The target is a HigA family addiction module antidote protein.

Target sequence: MTTIQGVDPKMIANNLEPAFPTHPGVILKEEIEYRGISQCKLAEQMGIAYSALNEILNGRRPLTEKTALLFEAALGVEVEPLLSLQTRFNIRKMREDVLFQERLNSIRVVYHVNK

Starting binder sequence: SNRKTIPLDGGRIASVFVERDDDGVIRLHVQLLRKGADVPYRQLAINLTEEFAEAATSPTLDVDITLDADDVLSVTVNGKTKTFDFRSILAALQ

Structure prediction before any mutation:
Amino acid sequence: MTTIQGVDPKMIANNLEPAFPTHPGVILKEEIEYRGISQCKLAEQMGIAYSALNEILNGRRPLTEKTALLFEAALGVEVEPLLSLQTRFNIRKMREDVLFQERLNSIRVVYHVNK
Amino acid sequence: SNRKTIPLDGGRIASVFVERDDDGVIRLHVQLLRKGADVPYRQLAINLTEEFAEAATSPTLDVDITLDADDVLSVTVNGKTKTFDFRSILAALQ
């Protein structure tokens, strides 16, 4: 049984994944913080605006193929796993978008009405 | 979401964050990652729904996470704070 001081053991779940997919910027931010790299200096090296870098690292801006390749050049990170995370994040966000879901439901209704 | 990154020995980090799922369950997640990894090699969650019951049904989730010099992890959700011994959490992740 997993125990943590001051915590009821029945409240602890081992190996439980978060309900929401991780934005790849979170992974990059953790790596940058671990290496002690300045975001300002990294943006300069990558040739992008500091605000764009900051938005990516905080999950407010998507990681694109172009920007992922810039991170690979600057940090030596693998592109494909990061883009896969971005895709999963994007899909979950779209499934939560009420207006987009209404549009999708309208498509299904129109398709069935032609019968 | 408010996520805290804590550097550890041996090229590792602890990623600590709070999440409320679609059912209103509030959990503190602690994930251990090696340098350059995109998946944790160890992780756990602590159900804090009872501790933060008001936040479970609130329209907003305002999270702050700090670690002090005595390894006391302070998790604040919508103005209410719960503390943990971070060393005990790390021991549970071994």

Every structure and binding outcome here is a computational prediction, and none has been measured.

## Candidate 1: position 39

We begin by changing V to G at position 39, in a binder loop where the valine makes no lasting contact with the target. The result is a large predicted gain, and this design becomes the parent.

The glycine makes no lasting contact either. Elsewhere, binder Q31 gains a hydrogen bond to target T22, binder L33 meets target P81 and binder S15 meets target I27, while binder Q43 leaves target E17. Perhaps a more flexible loop lets its neighbors settle better.

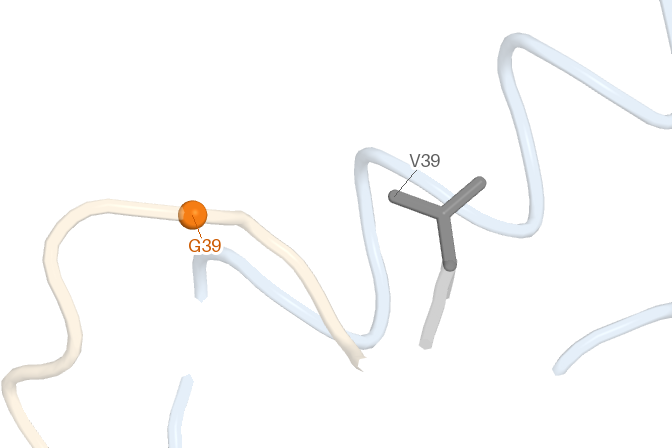
V to G at position 39, with the old binder overlaid on the new pose, the old side chain gray and the new residue orange; target residues, blue in close-ups, are too distant to appear. These views use one predicted model apiece and draw its polar contacts as dashes; the text follows the consensus of the predictions, so the two can differ.

## Candidate 2: positions 19 and 20

Next come E to W at position 19 and R to F at position 20, in the binder's second strand. E19 lies against target P18 and A19 and hydrogen-bonds to the backbone of A19 and F20. Binder R20 only grazes target F20.

Computed binding drops sharply, and the parent stays. The variant cannot be placed reliably on the target. Losing the glutamate's hydrogen bonds is a plausible cause, though either change could contribute.

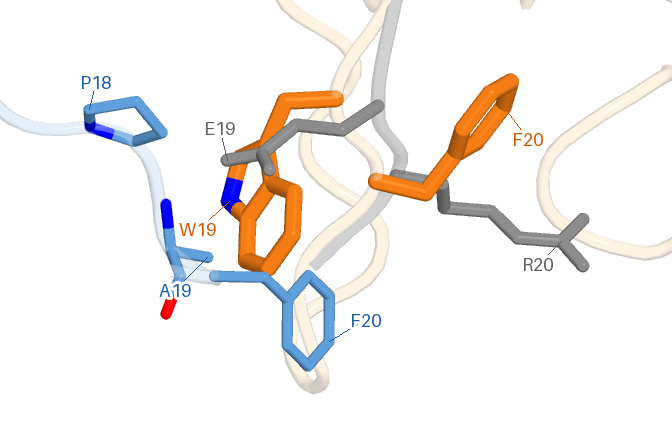
E to W at position 19 and R to F at position 20, overlaid on the earlier pose beside target P18, A19 and F20.

## Candidate 3: positions 34 and 47

Here we change R to P at position 34 and N to F at position 47. The loop arginine brushes target E78 and P81. The asparagine, in the fourth strand, touches target M11 and pairs with its backbone.

This combination is computed to be favorable, and both changes enter the parent. Binder F47 keeps the backbone bond and spreads across target M11, A13 and L16, a contact that binder R27 gives up. Binder P34 rests against target P81 and S84, and binder K35 gains a salt bridge to target E78. Better nonpolar contact probably helps, but we cannot divide the credit here.

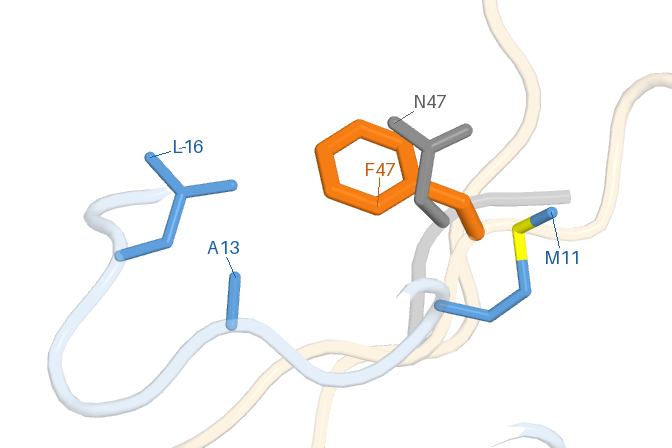
N to F at position 47, with target M11, A13 and L16.

## Candidate 4: position 19

Now we try E to N at position 19 alone. The glutamate contacts target P18, A19 and F20, hydrogen-bonding to the backbone of the last two.

A large predicted loss follows, so we keep E19. The asparagine retains its contact and hydrogen bond with target A19 but loses P18 and F20. With the tryptophan result, this suggests that the loop needs glutamate's reach and its ability to accept hydrogen bonds.

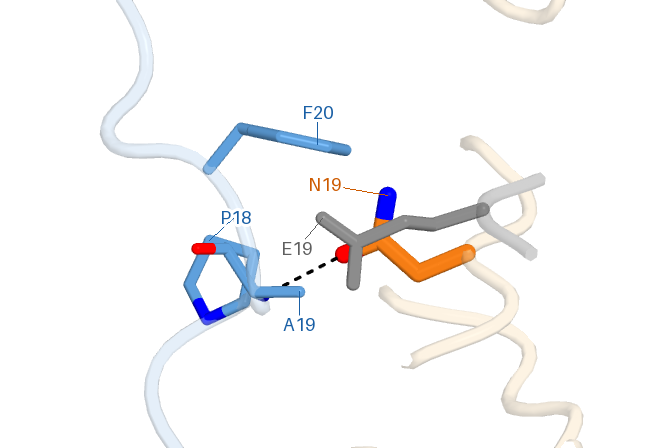
E to N at position 19, with target P18, A19 and F20.

## Candidate 5: positions 4 and 45

This candidate has K to A at position 4 and A to I at position 45. Binder K4, in the first strand, skims target E30. Binder A45, in the fourth, pairs with the backbone of target A13 and touches L16.

The pair is expected to hurt badly and is dropped. No dependable bound structure emerges. A branched isoleucine may crowd the paired strands, although the lysine's removal is not tested separately.

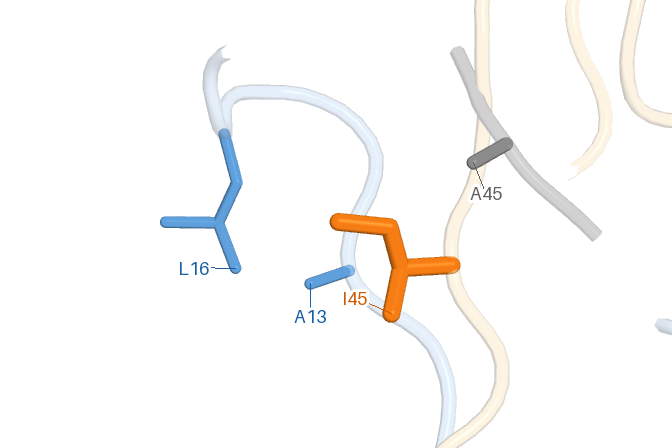
A to I at position 45, with target A13 and L16.

## Candidate 6: positions 29 and 44

We change H to K at position 29 and L to F at position 44. The histidine, in the third strand, sits against target P18, and the leucine, in the fourth, against target I4.

Computed binding goes far down, leaving the parent in place. The model cannot settle on a bound arrangement, so we have no new contacts to read. A charge beside the proline or a bulky ring beside the isoleucine might be responsible.

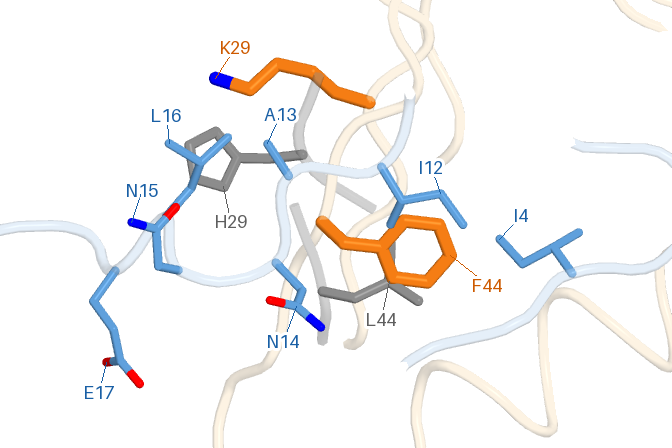
L to F at position 44 and H to K at position 29, with target I4 and I12 through E17.

## Candidate 7: positions 1 and 44

The changes are S to N at position 1 and L to W at position 44. The binder's terminal serine lightly touches target E30, while its L44 contacts target I4.

Together they are computed to be unfavorable, and neither is kept. The asparagine touches E30 just as lightly. The tryptophan leaves I4 for target T2 and N14. Trading a nonpolar partner for polar ones seems the likelier cause, though it is not isolated.

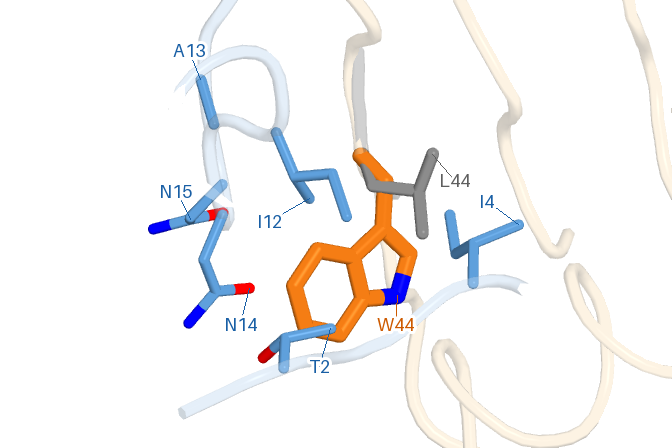
L to W at position 44, with target residues including T2, I4 and N14.

## Candidate 8: positions 43 and 89

Now consider Q to K at position 43 and I to H at position 89. Binder Q43, in the fourth strand, pairs with the backbone of target N15 and hydrogen-bonds to E17. Binder I89, in the last helix, contacts target I4.

The predicted loss is large, and the parent stands. The lysine keeps the backbone bond and forms a salt bridge with E17, but comes close to the positive target R88. The histidine still meets I4, though it is more polar. Binder L33 also loses target P81 and L85. Repulsion or a poorer nonpolar match could outweigh the new salt bridge.

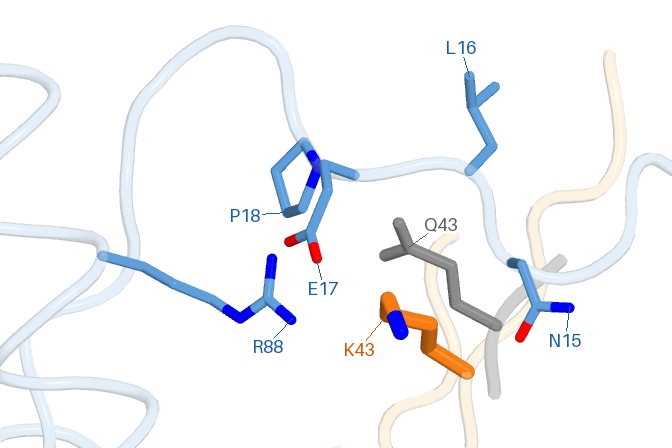
Q to K at position 43, with target N15 through P18 and R88.

## Candidate 9: position 47

We turn to F to L at position 47, where the binder's ring covers target M11, A13 and L16.

Computed binding falls steeply, so F47 remains. The leucine keeps the contact and backbone bond with M11 but misses A13 and L16, even as binder R27 returns to L16. Being hydrophobic is apparently not enough here: the patch seems to need the ring's breadth.

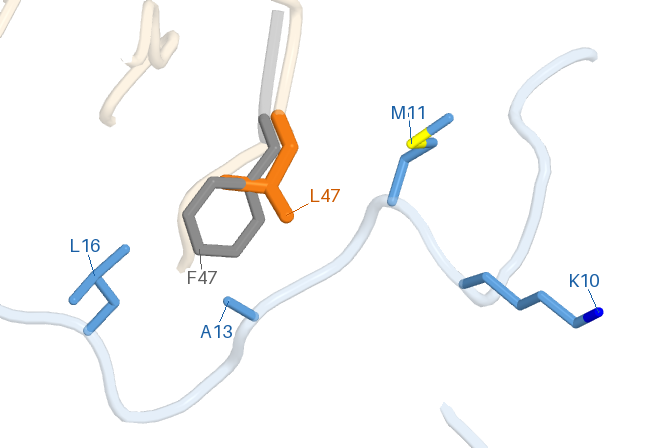
F to L at position 47, with target K10, M11, A13 and L16.

## Candidate 10: position 5

Next is T to Y at position 5, in the binder's first strand. The threonine hydrogen-bonds to target E30.

This is expected to hurt considerably, and we retain T5. The tyrosine touches target E30, E31 and Y34, with its hydrogen bond going to E31. Meanwhile binder R3 loses target I27 and binder P34 loses target S84. The larger residue may shift the binder, at a cost its added contacts do not repay.

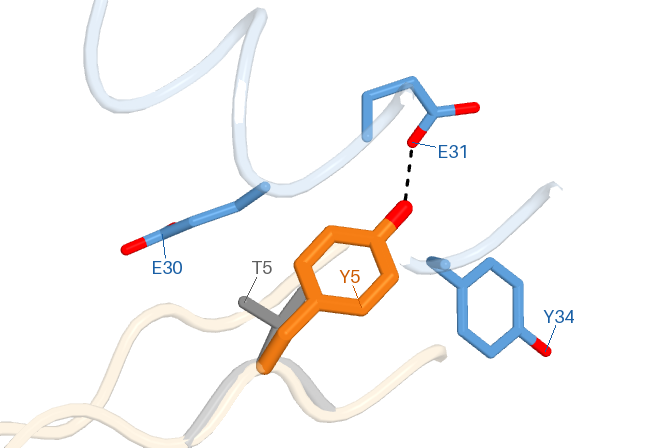
T to Y at position 5, with the old binder overlaid on the new pose beside target E30, E31 and Y34.

## Candidate 11: position 3

In the same strand, we change R to K at position 3. The arginine lies along V26 and I27 of a target helix.

The swap is computed to be strongly unfavorable and is set aside. Lysine keeps V26 but exchanges I27 for E30, and binder Q31 loses its hydrogen bond to target T22. Since the charge is unchanged, arginine's length and flat tip probably matter.

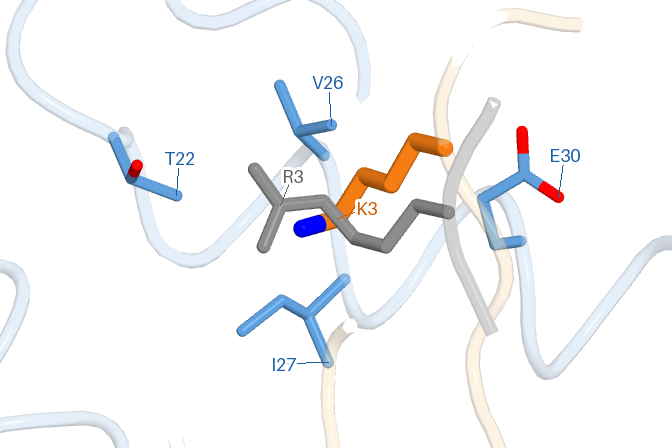
R to K at position 3, with target T22, V26, I27 and E30.

## Candidate 12: position 29

Here the change is H to Q at position 29, where the binder's histidine touches target P18.

Computed binding is essentially unchanged, and the parent keeps H29. Glutamine also reaches P18, although binder E19 loses some contact with target F20. The ring appears dispensable when another uncharged side chain of similar size takes its place.

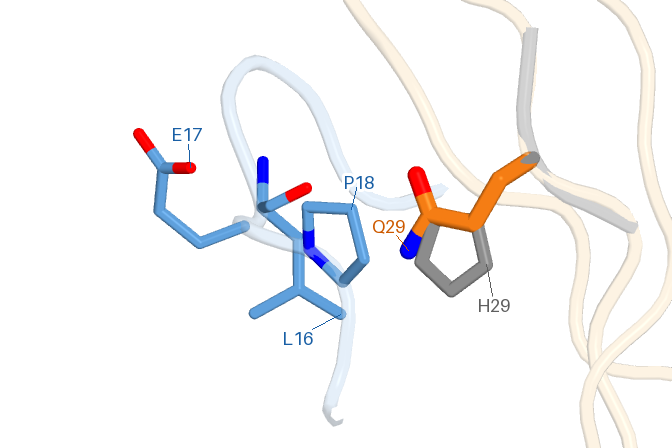
H to Q at position 29, with target L16, E17 and P18.

## Candidate 13: positions 45 and 89

We combine A to L at position 45 with I to L at position 89. The alanine pairs with target A13 and touches L16, while the isoleucine meets target I4.

We get a large predicted loss and carry neither change forward. The complex is too uncertain to yield contacts. As with isoleucine at position 45, crowding is a reasonable guess, but the change at 89 may share the blame.

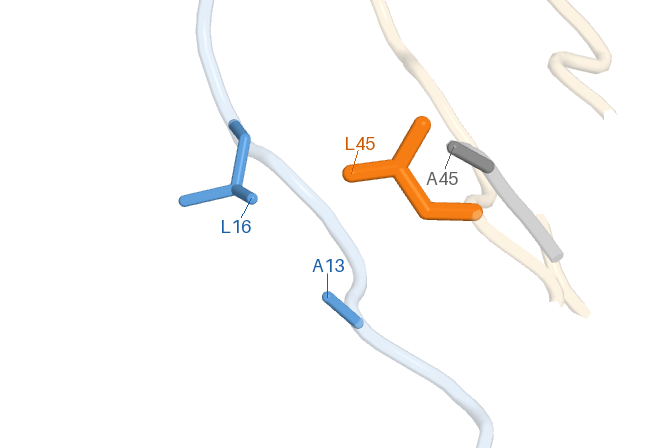
A to L at position 45, with target A13 and L16.

## Candidate 14: positions 35 and 43

This time we have K to N at position 35 and Q to H at position 43. The loop lysine forms a salt bridge with target E78. The glutamine bonds to the backbone of target N15 and to E17.

The pair is computed to be very unfavorable, so the parent continues. The asparagine touches target P81, with no salt bridge. The histidine keeps a hydrogen bond to E17 and meets L16, but the backbone pairing with N15 disappears. Either missing link could explain the drop.

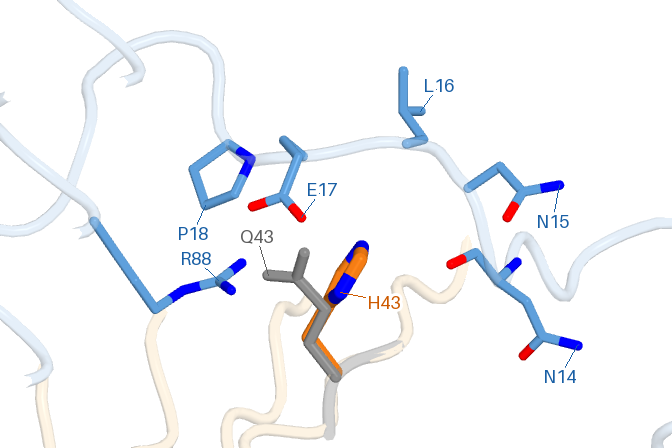
Q to H at position 43, with target N14 through P18 and R88.

## Candidate 15: position 88

In the binder's last helix, we change S to T at position 88. The serine touches target I4 and Q5 and hydrogen-bonds to the Q5 backbone.

Computed binding goes down, and S88 stays. Threonine holds on to I4 but loses Q5, hydrogen bond included. Its extra methyl group may keep the hydroxyl from lining up.

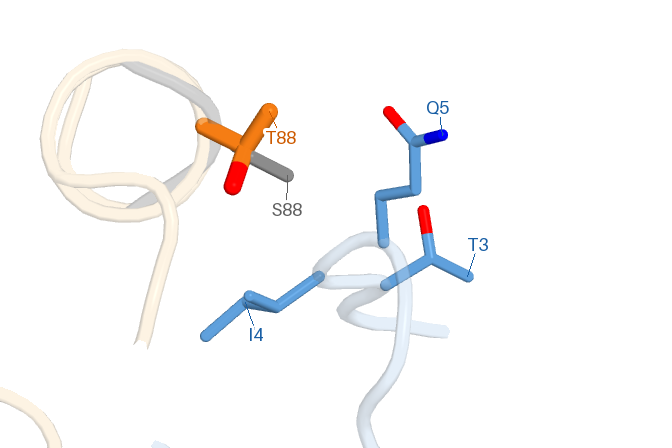
S to T at position 88, with target T3, I4 and Q5.

## Candidate 16: positions 44 and 45

Here we make L to R at position 44 and A to M at position 45. The leucine contacts target I4, and the alanine touches target L16 while pairing with A13.

These changes are expected to hurt greatly and are not adopted. No trustworthy binding arrangement is found. Charge beside I4 and bulk beside L16 could each disturb the strand pairing.

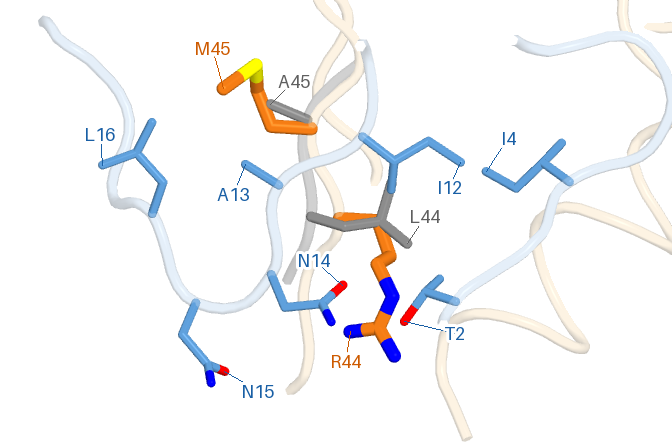
A to M at position 45 and L to R at position 44, with target T2, I4 and I12 through L16.

## What the target wants

The best design is candidate 3, which carries V to G at position 39, R to P at position 34 and N to F at position 47. Its modelled interface is confident, with a large predicted gain over the start.

Final binder sequence: SNRKTIPLDGGRIASVFVERDDDGVIRLHVQLLPKGADGPYRQLAIFLTEEFAEAATSPTLDVDITLDADDVLSVTVNGKTKTFDFRSILAALQ

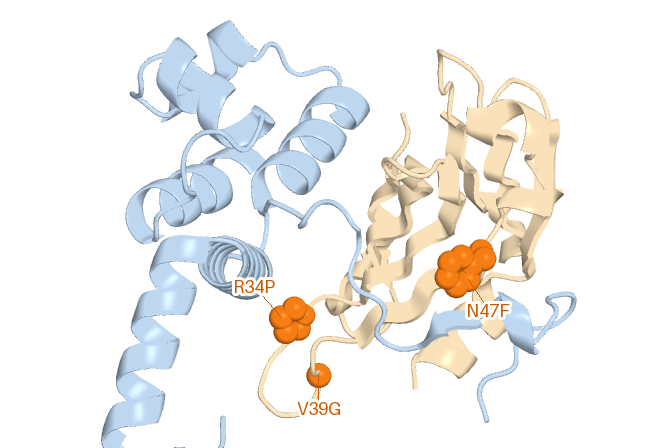
The final complex, with the target pale blue, the binder pale orange and the side chains that differ from the start as orange spheres.

The predictions favor a binder strand whose positions 43, 45 and 47 pair with the backbone of target N15, A13 and M11. They prefer a broad aromatic ring at 47 and appear to favor glutamine at 43 and a small alanine at 45. Target I4 is surrounded by the nonpolar binder residues L44, I46, I89 and A92. Larger residues at 44 and 45 accompany predicted losses, though positions 43 to 45 are only ever tested alongside a second change.

Around that strand, the predictions favor glutamate at binder position 19 for the backbone of target A19 and F20, serine at 88 for the Q5 backbone, threonine at 5 for E30, and arginine at 3 for V26 and I27. Position 29 accepts histidine or glutamine against target P18. Glycine is preferred to valine at 39, and in that loop binder L33 and P34 meet target P81 while binder K35 pairs with target E78.

The predictions argue against added bulk that displaces existing contacts and, more tentatively, against positive charge near target R88. They also caution against assuming that a similar side chain will do, since reach and shape seem to count at positions 3, 19, 47 and 88.